# Reading an Antibody Interface on a Bacterial YCII-Related Protein

Let us begin with the surface the antibody covered: a helical stretch, a little strand and an acidic loop on a bacterial YCII-related domain-containing protein. Every structure and binding outcome here was a prediction, with no experiment behind it.

The target: MTTLFAIHALDRDGALPVRLAHYDAHKAFLSDTSAHGVRIVMSGPLMSDDGEAMIGSLFLVEAPDRSHVEAFNRADPFHAAGIWRAVTITRFLRRQG

The starting antibody Fv: VH: EVQLVQSGAEVKKPGASVKVSCKASGYTFTYYSIHWVRQAPGQGLEWIGGINLFNLRPFYRRKFQGRVTMTADTSTSTVYMELSSLRSEDTAVYYCARSPAYMSHDKYWGQGTLVTVSS VL: DVQVTQSPSSLSASVGDRVTITCRSSESINPNGFPYLVSWYLHKPGKAPQLLIYEDSVRASGVPDRFSGSGSGTDFTLTISSLQPEDFATYYCQQGDSYTSTFGQGTKVEIK

Structure prediction before any mutation:
Amino acid sequence: MTTLFAIHALDRDGALPVRLAHYDAHKAFLSDTSAHGVRIVMSGPLMSDDGEAMIGSLFLVEAPDRSHVEAFNRADPFHAAGIWRAVTITRFLRRQG
Amino acid sequence: EVQLVQSGAEVKKPGASVKVSCKASGYTFTYYSIHWVRQAPGQGLEWIGGINLFNLRPFYRRKFQGRVTMTADTSTSTVYMELSSLRSEDTAVYYCARSPAYMSHDKYWGQGTLVTVSS
Amino acid sequence: DVQVTQSPSSLSASVGDRVTITCRSSESINPNGFPYLVSWYLHKPGKAPQLLIYEDSVRASGVPDRFSGSGSGTDFTLTISSLQPEDFATYYCQQGDSYTSTFGQGTKVEIK
Repeated sequence: MTTLFAIHALDRDGALPVRLAHYDAHKAFLSDTSAHGVRIVMSGPLMSDDGEAMIGSLFLVEAPDRSHVEAFNRADPFHAAGIWRAVTITRFLRRQG
Repeated sequence: EVQLVQSGAEVKKPGASVKVSCKASGYTFTYYSIHWVRQAPGQGLEWIGGINLFNLRPFYRRKFQGRVTMTADTSTSTVYMELSSLRSEDTAVYYCARSPAYMSHDKYWGQGTLVTVSS
Repeated sequence: DVQVTQSPSSLSASVGDRVTITCRSSESINPNGFPYLVSWYLHKPGKAPQLLIYEDSVRASGVPDRFSGSGSGTDFTLTISSLQPEDFATYYCQQGDSYTSTFGQGTKVEIK
């Protein structure tokens, strides 16, 4: 059985140039998630209100359990680059969408 | 204030090249991409390509591969688009526009540069 | 290349009318498996294009709330809930990702 999890990751101050430096590697990582046992339902950058800056990452994933989601998050090039100051992984019950 | 100021109008013969400049001000130049879009008389908008100013990588619409070169001078915050082997159908107003790097929504636009290609 | 088609090509309307313009693309997903995103622009002769909507449905700052975008997959819609005199213009949808972009052919909105 698979369960949905939300990954909410906020960037640290000054992270934008580091995020830009690793952006293509991050997209390549997300294009093949089979090795991690997760399926991305949706993902994208969190944005400033004016739409000019990426300020974090949000994922909705299916995985067998929390530990698969944690391993997936740790394997992200953004994790190794130290972009995120706060990452929250929370079980999600889909009611709509 | 974000501004994109383009070079002036150009008149060229078929077979020549044109180089249009786009000088940026009012923001951190290298966090964005500059896209080039043209409009020929009586036609709609046509995307030509862009350059990611963070990594200085140009990317072009397939139709223009081999005829267009996009470059930047970060010391002057200026982007250039050079189009070679000009034909009469290249007559258009050429715009530069700014998007956040790796995105495609163009919020800030230059004033346009008319390029006329005629015998 | 992705093909993007708008309809209608032109329309006539009166101030106060609700206007709907549609945009259909040949592809919703790029070769790398990521979705394309849709933006909408307003363009008047002698002026640079103006961004109205980006990321399918997000209104750009300073754009009046009578403009809204909707849709998913290959079908997208720009709606003007109550047309104003300044809204008579040509509208373009644009579909793109990090390294590609395609404009629709445009929709001219004329005064009736």

Numbering runs sequentially along each chain. Antibody residues are marked heavy or light, and all others belong to the target.

At the start, heavy Tyr31, heavy Phe54 and heavy Tyr102 gathered around target Leu20, while heavy Met103 lay against Met47 and Met54. Heavy Arg57 and heavy Arg98 formed salt bridges with Asp24 and Glu52, respectively, and the light chain met Asp24 and Lys27.

## Trial 1

On this prediction, heavy Arg98→Tyr, heavy Tyr102→Glu and heavy Tyr108→Leu made binding far weaker than at the start. No reliable pose emerged. Removing the salt bridge to Glu52 and replacing the ring on Leu20 and Tyr23 with an acid were both plausible causes.

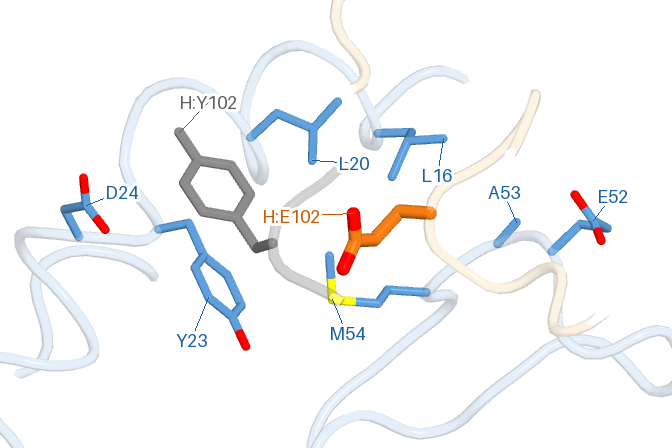
Heavy Tyr102→Glu, overlaid on the earlier pose near Leu20 and Tyr23, with the old side chain gray, the new one orange and target residues blue. In every panel, a dashed line is a polar contact in that particular model; only those that persist from model to model count as bonds in the text.

## Trial 2

The predicted outcome of light Ser98→Asp was no real change in binding. A hydrogen bond to Lys27 became a salt bridge, but the new acid sat near Asp24, where repulsion may have cancelled the benefit. The starting design remained the current lead.

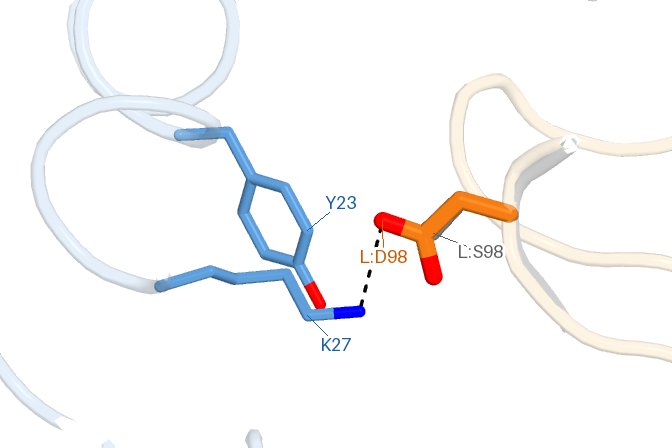
Light Ser98→Asp beside target Tyr23 and Lys27.

## Trial 3

In our computational screen, light Tyr99→Asn was predicted to leave binding about the same. The hydrogen bond to Asp24 disappeared and several heavy-chain contacts shifted, so that bond seemed dispensable.

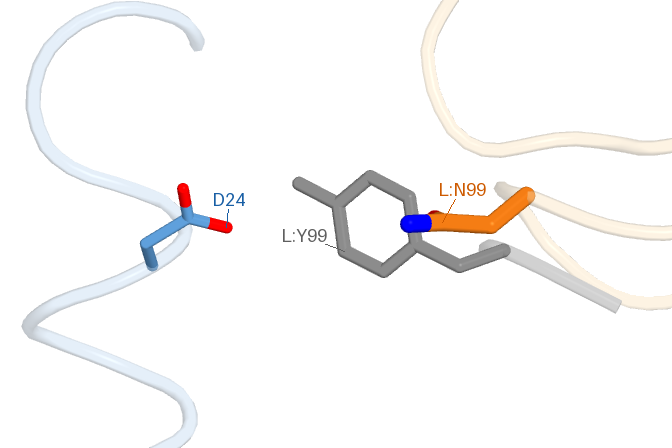
Light Tyr99→Asn with target Asp24.

## Trial 4

As modelled, heavy Lys107→Arg, light Phe34→Trp and light Ser98→Asp made binding stronger, and this variant became the current lead. Where lysine had only grazed Glu52, arginine formed a salt bridge and also hydrogen-bonded to the Asp50 backbone. The tryptophan kept a ring against Lys27, and the aspartate paired with its charge. Arginine's several hydrogen-bond donors suited an acidic loop, although its share of the gain was never isolated.

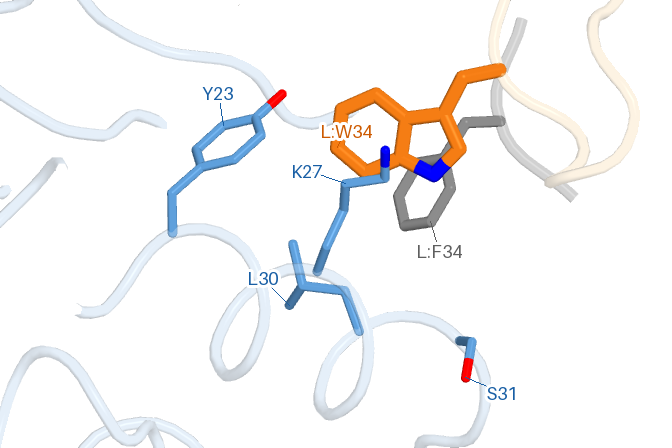
Light Phe34→Trp near target Tyr23, Lys27 and Leu30.

## Trial 5

The computed outcome of heavy Tyr102→Phe with light Tyr54→His was little change in binding, so neither was kept. Phenylalanine still covered Leu20 and Tyr23, suggesting that the ring mattered more than its hydroxyl. The histidine gave up a hydrogen bond to the Asp50 backbone.

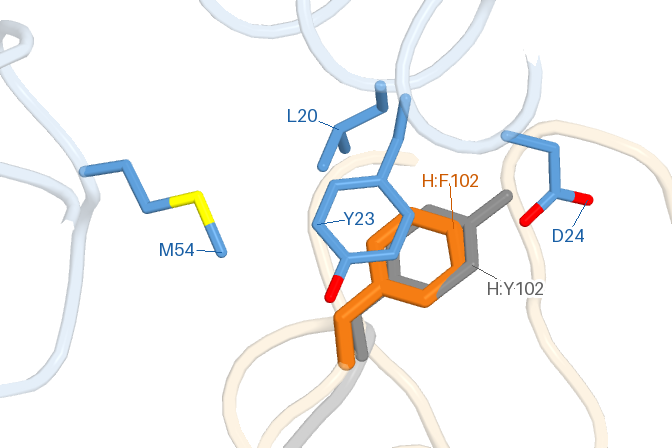
Heavy Tyr102→Phe against target Leu20 and Tyr23.

## Trial 6

Heavy Met103→Phe was predicted to strengthen binding, and it joined the current lead. Notice that its partners, Met47 and Met54, stayed the same. A broad, rigid ring probably fitted those flexible sulfur-bearing side chains better than a third methionine had. Next door, heavy Tyr102 gained contact with Asp24.

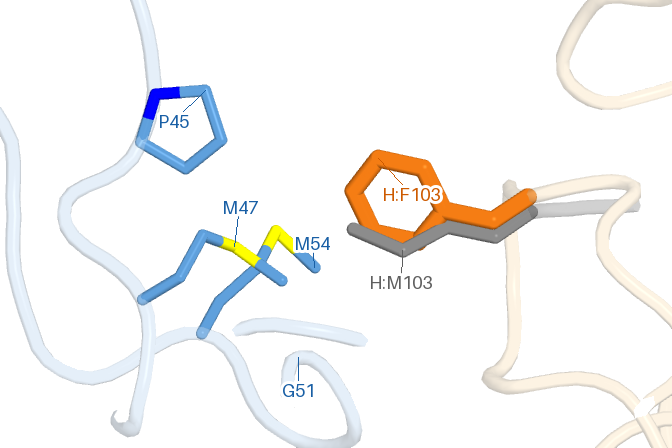
Heavy Met103→Phe with target Met47 and Met54.

## Trial 7

On this prediction, light Trp34→Tyr with light Asp98→Trp made binding weaker. The first substitution lost the packing against Lys27 and Leu30, and the second traded a salt bridge to Lys27 for simple contact. Either could have loosened the hold on that lysine.

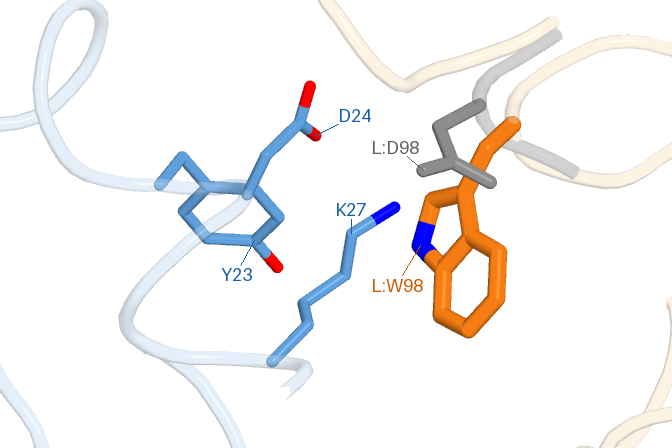
Light Asp98→Trp near target Tyr23, Asp24 and Lys27.

## Trial 8

The expected outcome of heavy Tyr32→His with light Tyr99→Asp was a loss of binding. Histidine, like the tyrosine before it, only brushed Glu52, while aspartate lost the hydrogen bond to Asp24. Recall that asparagine had shed that bond harmlessly. The cost may therefore have come from added negative charge near Asp24, or from the histidine.

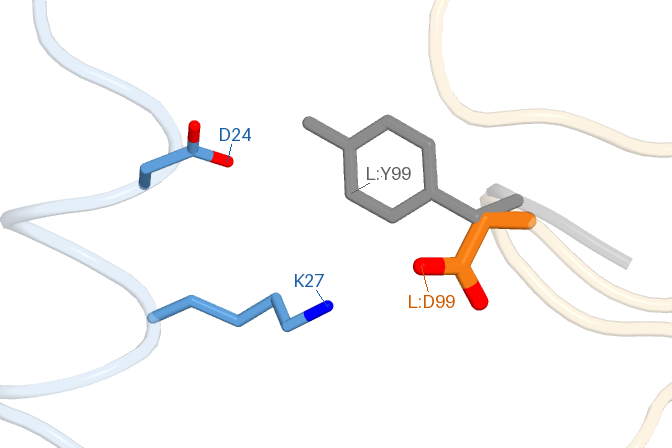
Light Tyr99→Asp with target Asp24 and Lys27.

## Trial 9

In our screen, heavy Tyr32→Lys with heavy Pro100→Leu was predicted to weaken binding greatly, even though the lysine gained a salt bridge and a backbone hydrogen bond with Glu52. Leucine rested on Gly51 where proline had met Glu52, and three nearby CDR-H3 residues lost contacts. Perhaps the rigid proline had been holding that loop in shape.

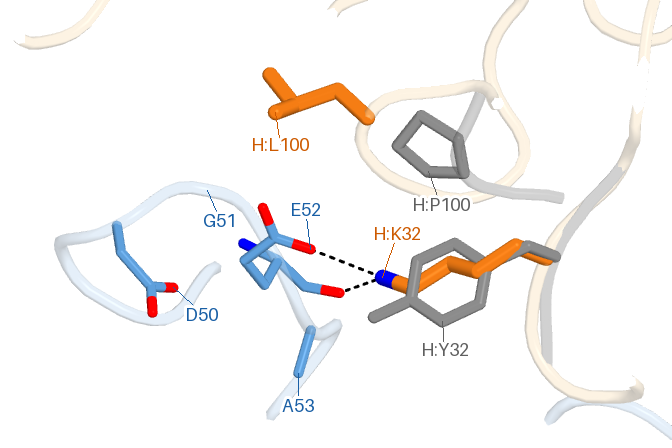
Heavy Pro100→Leu and heavy Tyr32→Lys near target Gly51 and Glu52, with the old binder overlaid on the new pose.

## Trial 10

As computed, heavy Tyr31→Arg with heavy Phe54→Leu made binding much weaker. Arginine touched Leu16 and Leu20 in place of Leu16 and Pro17, while leucine kept Leu20 and added Ala21. Those contacts hardly explained so large a drop, though a charge on this nonpolar patch may have been costly.

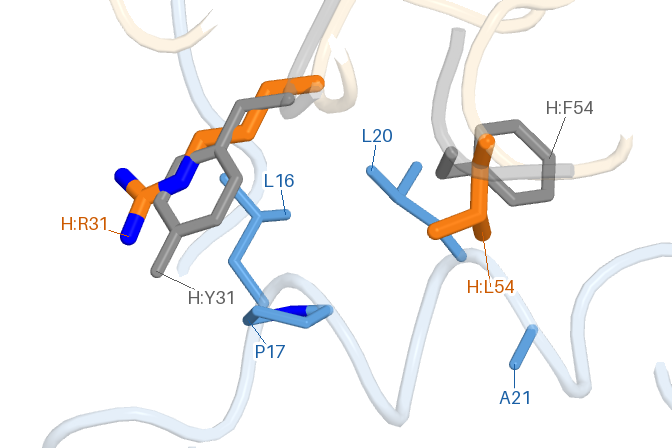
Heavy Tyr31→Arg and heavy Phe54→Leu along target Leu16, Pro17, Leu20 and Ala21.

## Trial 11

The predicted outcome of heavy Pro100→Ile with heavy Tyr102→Asn was a large loss of binding. The proline had rested on Glu52, and the tyrosine on Leu20, Tyr23 and Asp24. With no trustworthy structure for the variant, we could only infer that loop shape, aromatic packing or both had suffered.

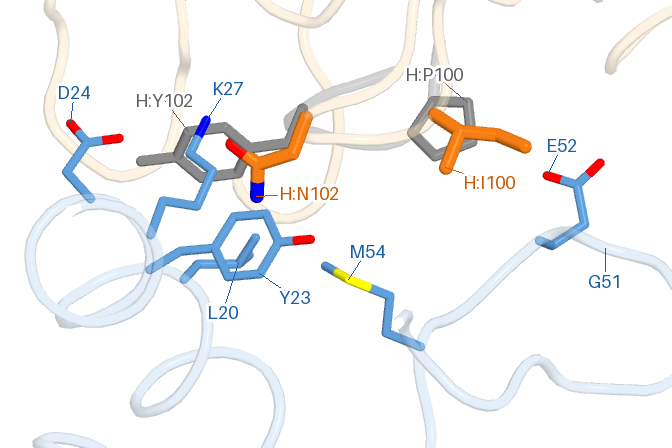
Heavy Tyr102→Asn and heavy Pro100→Ile with target Leu20, Tyr23 and Glu52.

## Trial 12

Together, heavy Pro58→Ala, heavy His105→Phe and heavy Arg107→Gly were predicted to weaken binding sharply, and the antibody's placement became uncertain. The proline had made no lasting contact, but the histidine had bonded to the Gly51 backbone, and the arginine had held Asp50 and Glu52. Stripping polar partners from the acidic loop was a likely cause.

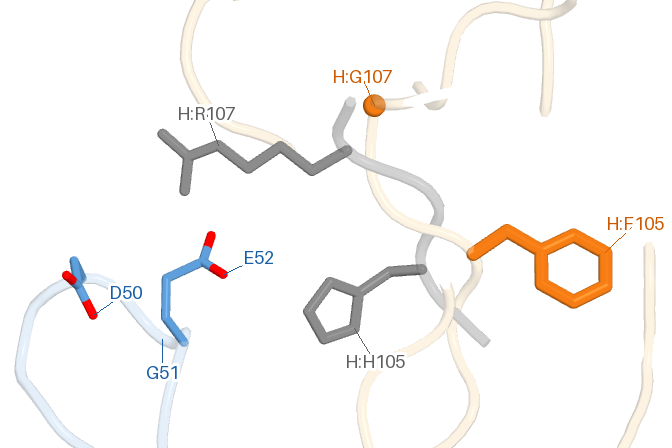
Heavy Arg107→Gly and heavy His105→Phe beside target Asp50, Gly51 and Glu52.

## Trial 13

On this prediction, light Asp98→Arg made binding far weaker. The salt bridge switched from Lys27 to Asp24, while heavy Tyr102 and light Tyr99 both lost their contacts with Asp24. The long, positive side chain may have crowded its neighbours as well as leaving Lys27 without a countercharge.

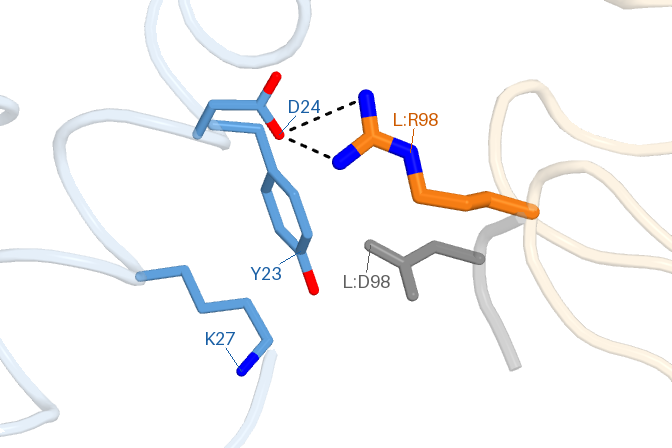
Light Asp98→Arg near target Asp24 and Lys27.

## Trial 14

The modelled outcome of heavy Tyr32→Phe with light Asn32→Asp was a gain in binding, and both entered the current lead. The heavy-chain ring still only skimmed Glu52. Light Asp32, where asparagine had found no steady partner, gave Lys27 a second salt bridge. That looked the likelier contributor, though neither substitution was tried alone.

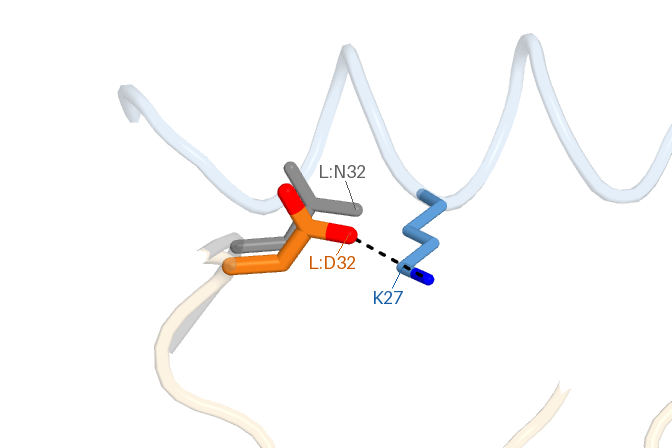
Light Asn32→Asp with target Lys27.

## Trial 15

In our screen, heavy Phe54→Ile was predicted to strengthen binding, and it was carried forward. Phenylalanine had been reaching only Leu20, whereas isoleucine met Pro17, Leu20 and Ala21. Heavy Tyr31 also regained Leu20, and heavy Tyr102 hydrogen-bonded to that residue's backbone. The compact, branched side chain apparently let the antibody settle better against the helix.

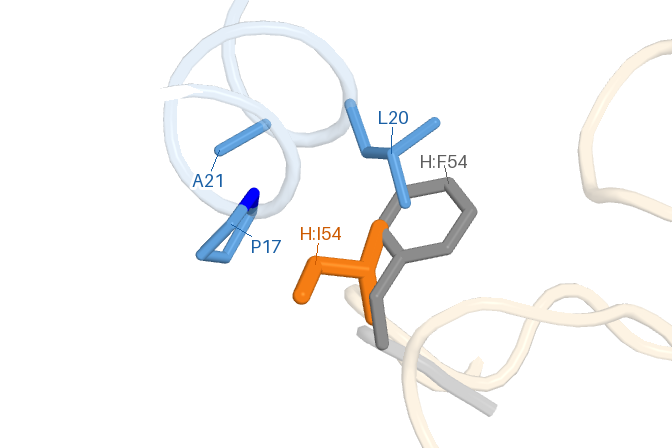
Heavy Phe54→Ile against target Pro17, Leu20 and Ala21.

## Trial 16

As modelled, heavy Tyr31→Asp with heavy Asn55→Asp made binding weaker. Tyrosine had spanned Leu16, Pro17 and Leu20, but its short replacement reached only Leu16. Heavy position 55 lost its faint contact with Asp24. Reduced nonpolar coverage and charge repulsion were both reasonable explanations.

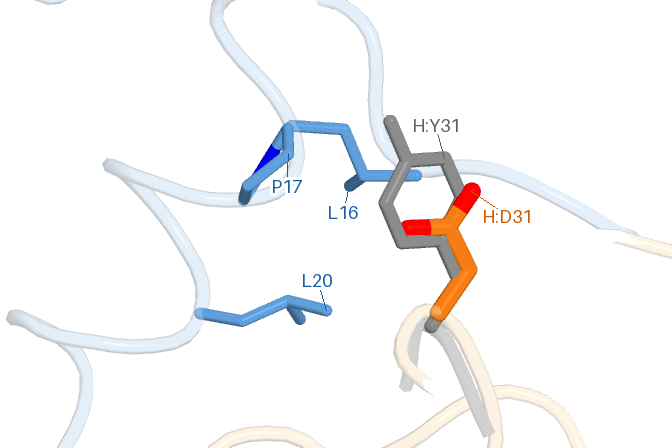
Heavy Tyr31→Asp near target Leu16, Pro17 and Leu20.

## Trial 17

The computed outcome of heavy Arg57→Lys was no real change in binding, and the current lead stood. The salt bridge to Asp24 vanished, so it had probably contributed little, as often happens when water competes for charged groups.

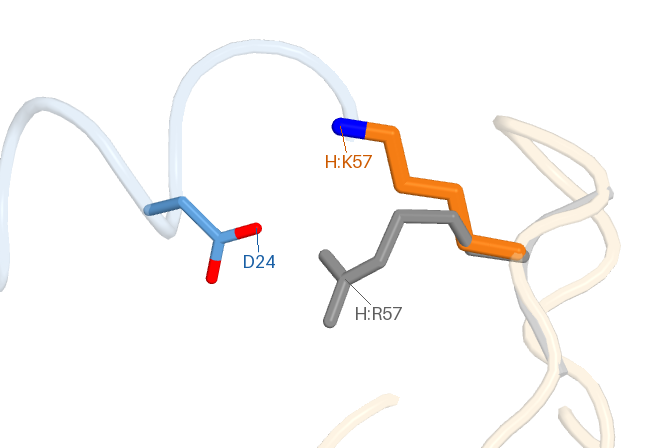
Heavy Arg57→Lys with target Asp24.

## Trial 18

Heavy Ile54→Tyr, heavy Tyr102→Lys and light Tyr54→His were together predicted to weaken binding severely. Heavy position 54 lost Pro17, the lysine left Leu20 and paired with Asp24, and the histidine dropped the bond to the Asp50 backbone. A new salt bridge seemingly could not offset those combined losses.

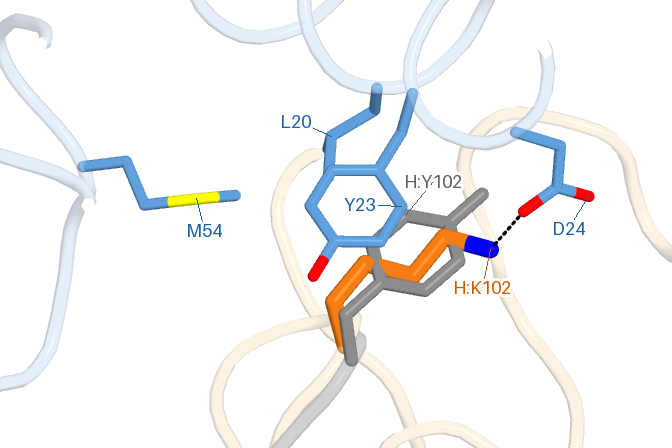
Heavy Tyr102→Lys among target Leu20, Tyr23, Asp24 and Met54.

## What the predictions favored

The best design came from trial 15, with predicted binding far stronger than at the start. It carried heavy Tyr32→Phe, heavy Phe54→Ile, heavy Met103→Phe and heavy Lys107→Arg, plus light Asn32→Asp, light Phe34→Trp and light Ser98→Asp.

Its sequence: VH: EVQLVQSGAEVKKPGASVKVSCKASGYTFTYFSIHWVRQAPGQGLEWIGGINLINLRPFYRRKFQGRVTMTADTSTSTVYMELSSLRSEDTAVYYCARSPAYFSHDRYWGQGTLVTVSS VL: DVQVTQSPSSLSASVGDRVTITCRSSESINPDGWPYLVSWYLHKPGKAPQLLIYEDSVRASGVPDRFSGSGSGTDFTLTISSLQPEDFATYYCQQGDDYTSTFGQGTKVEIK

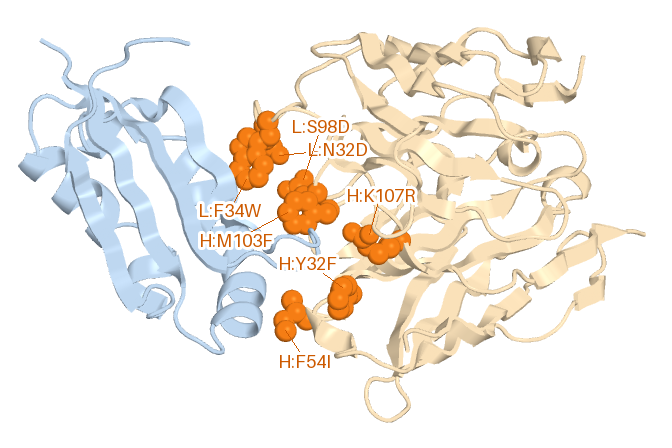
The final complex, with the target pale blue, the binder pale orange and side chains that differ from the start as orange spheres.

So what did this target want? The predictions favored well-fitted nonpolar side chains, most clearly isoleucine at heavy 54 against Pro17, Leu20 and Ala21, and phenylalanine at heavy 103 against Met47 and Met54. Each helped on its own. Grouped substitutions also supported aromatic rings at heavy 31 and 102 around Leu20, and proline at heavy 100.

Around that core, they favored arginines at heavy 98 and 107 and histidine at heavy 105 facing the acidic loop, with aspartates at light 32 and 98 and tryptophan at light 34 around Lys27. Most of that evidence also came from combinations.

They argued against charges on the Leu20 patch, arginine at light 98, and giving up packing to gain a salt bridge. Individual bonds to Asp24 appeared expendable, and both variants that formed a new salt bridge there were predicted to bind far more weakly.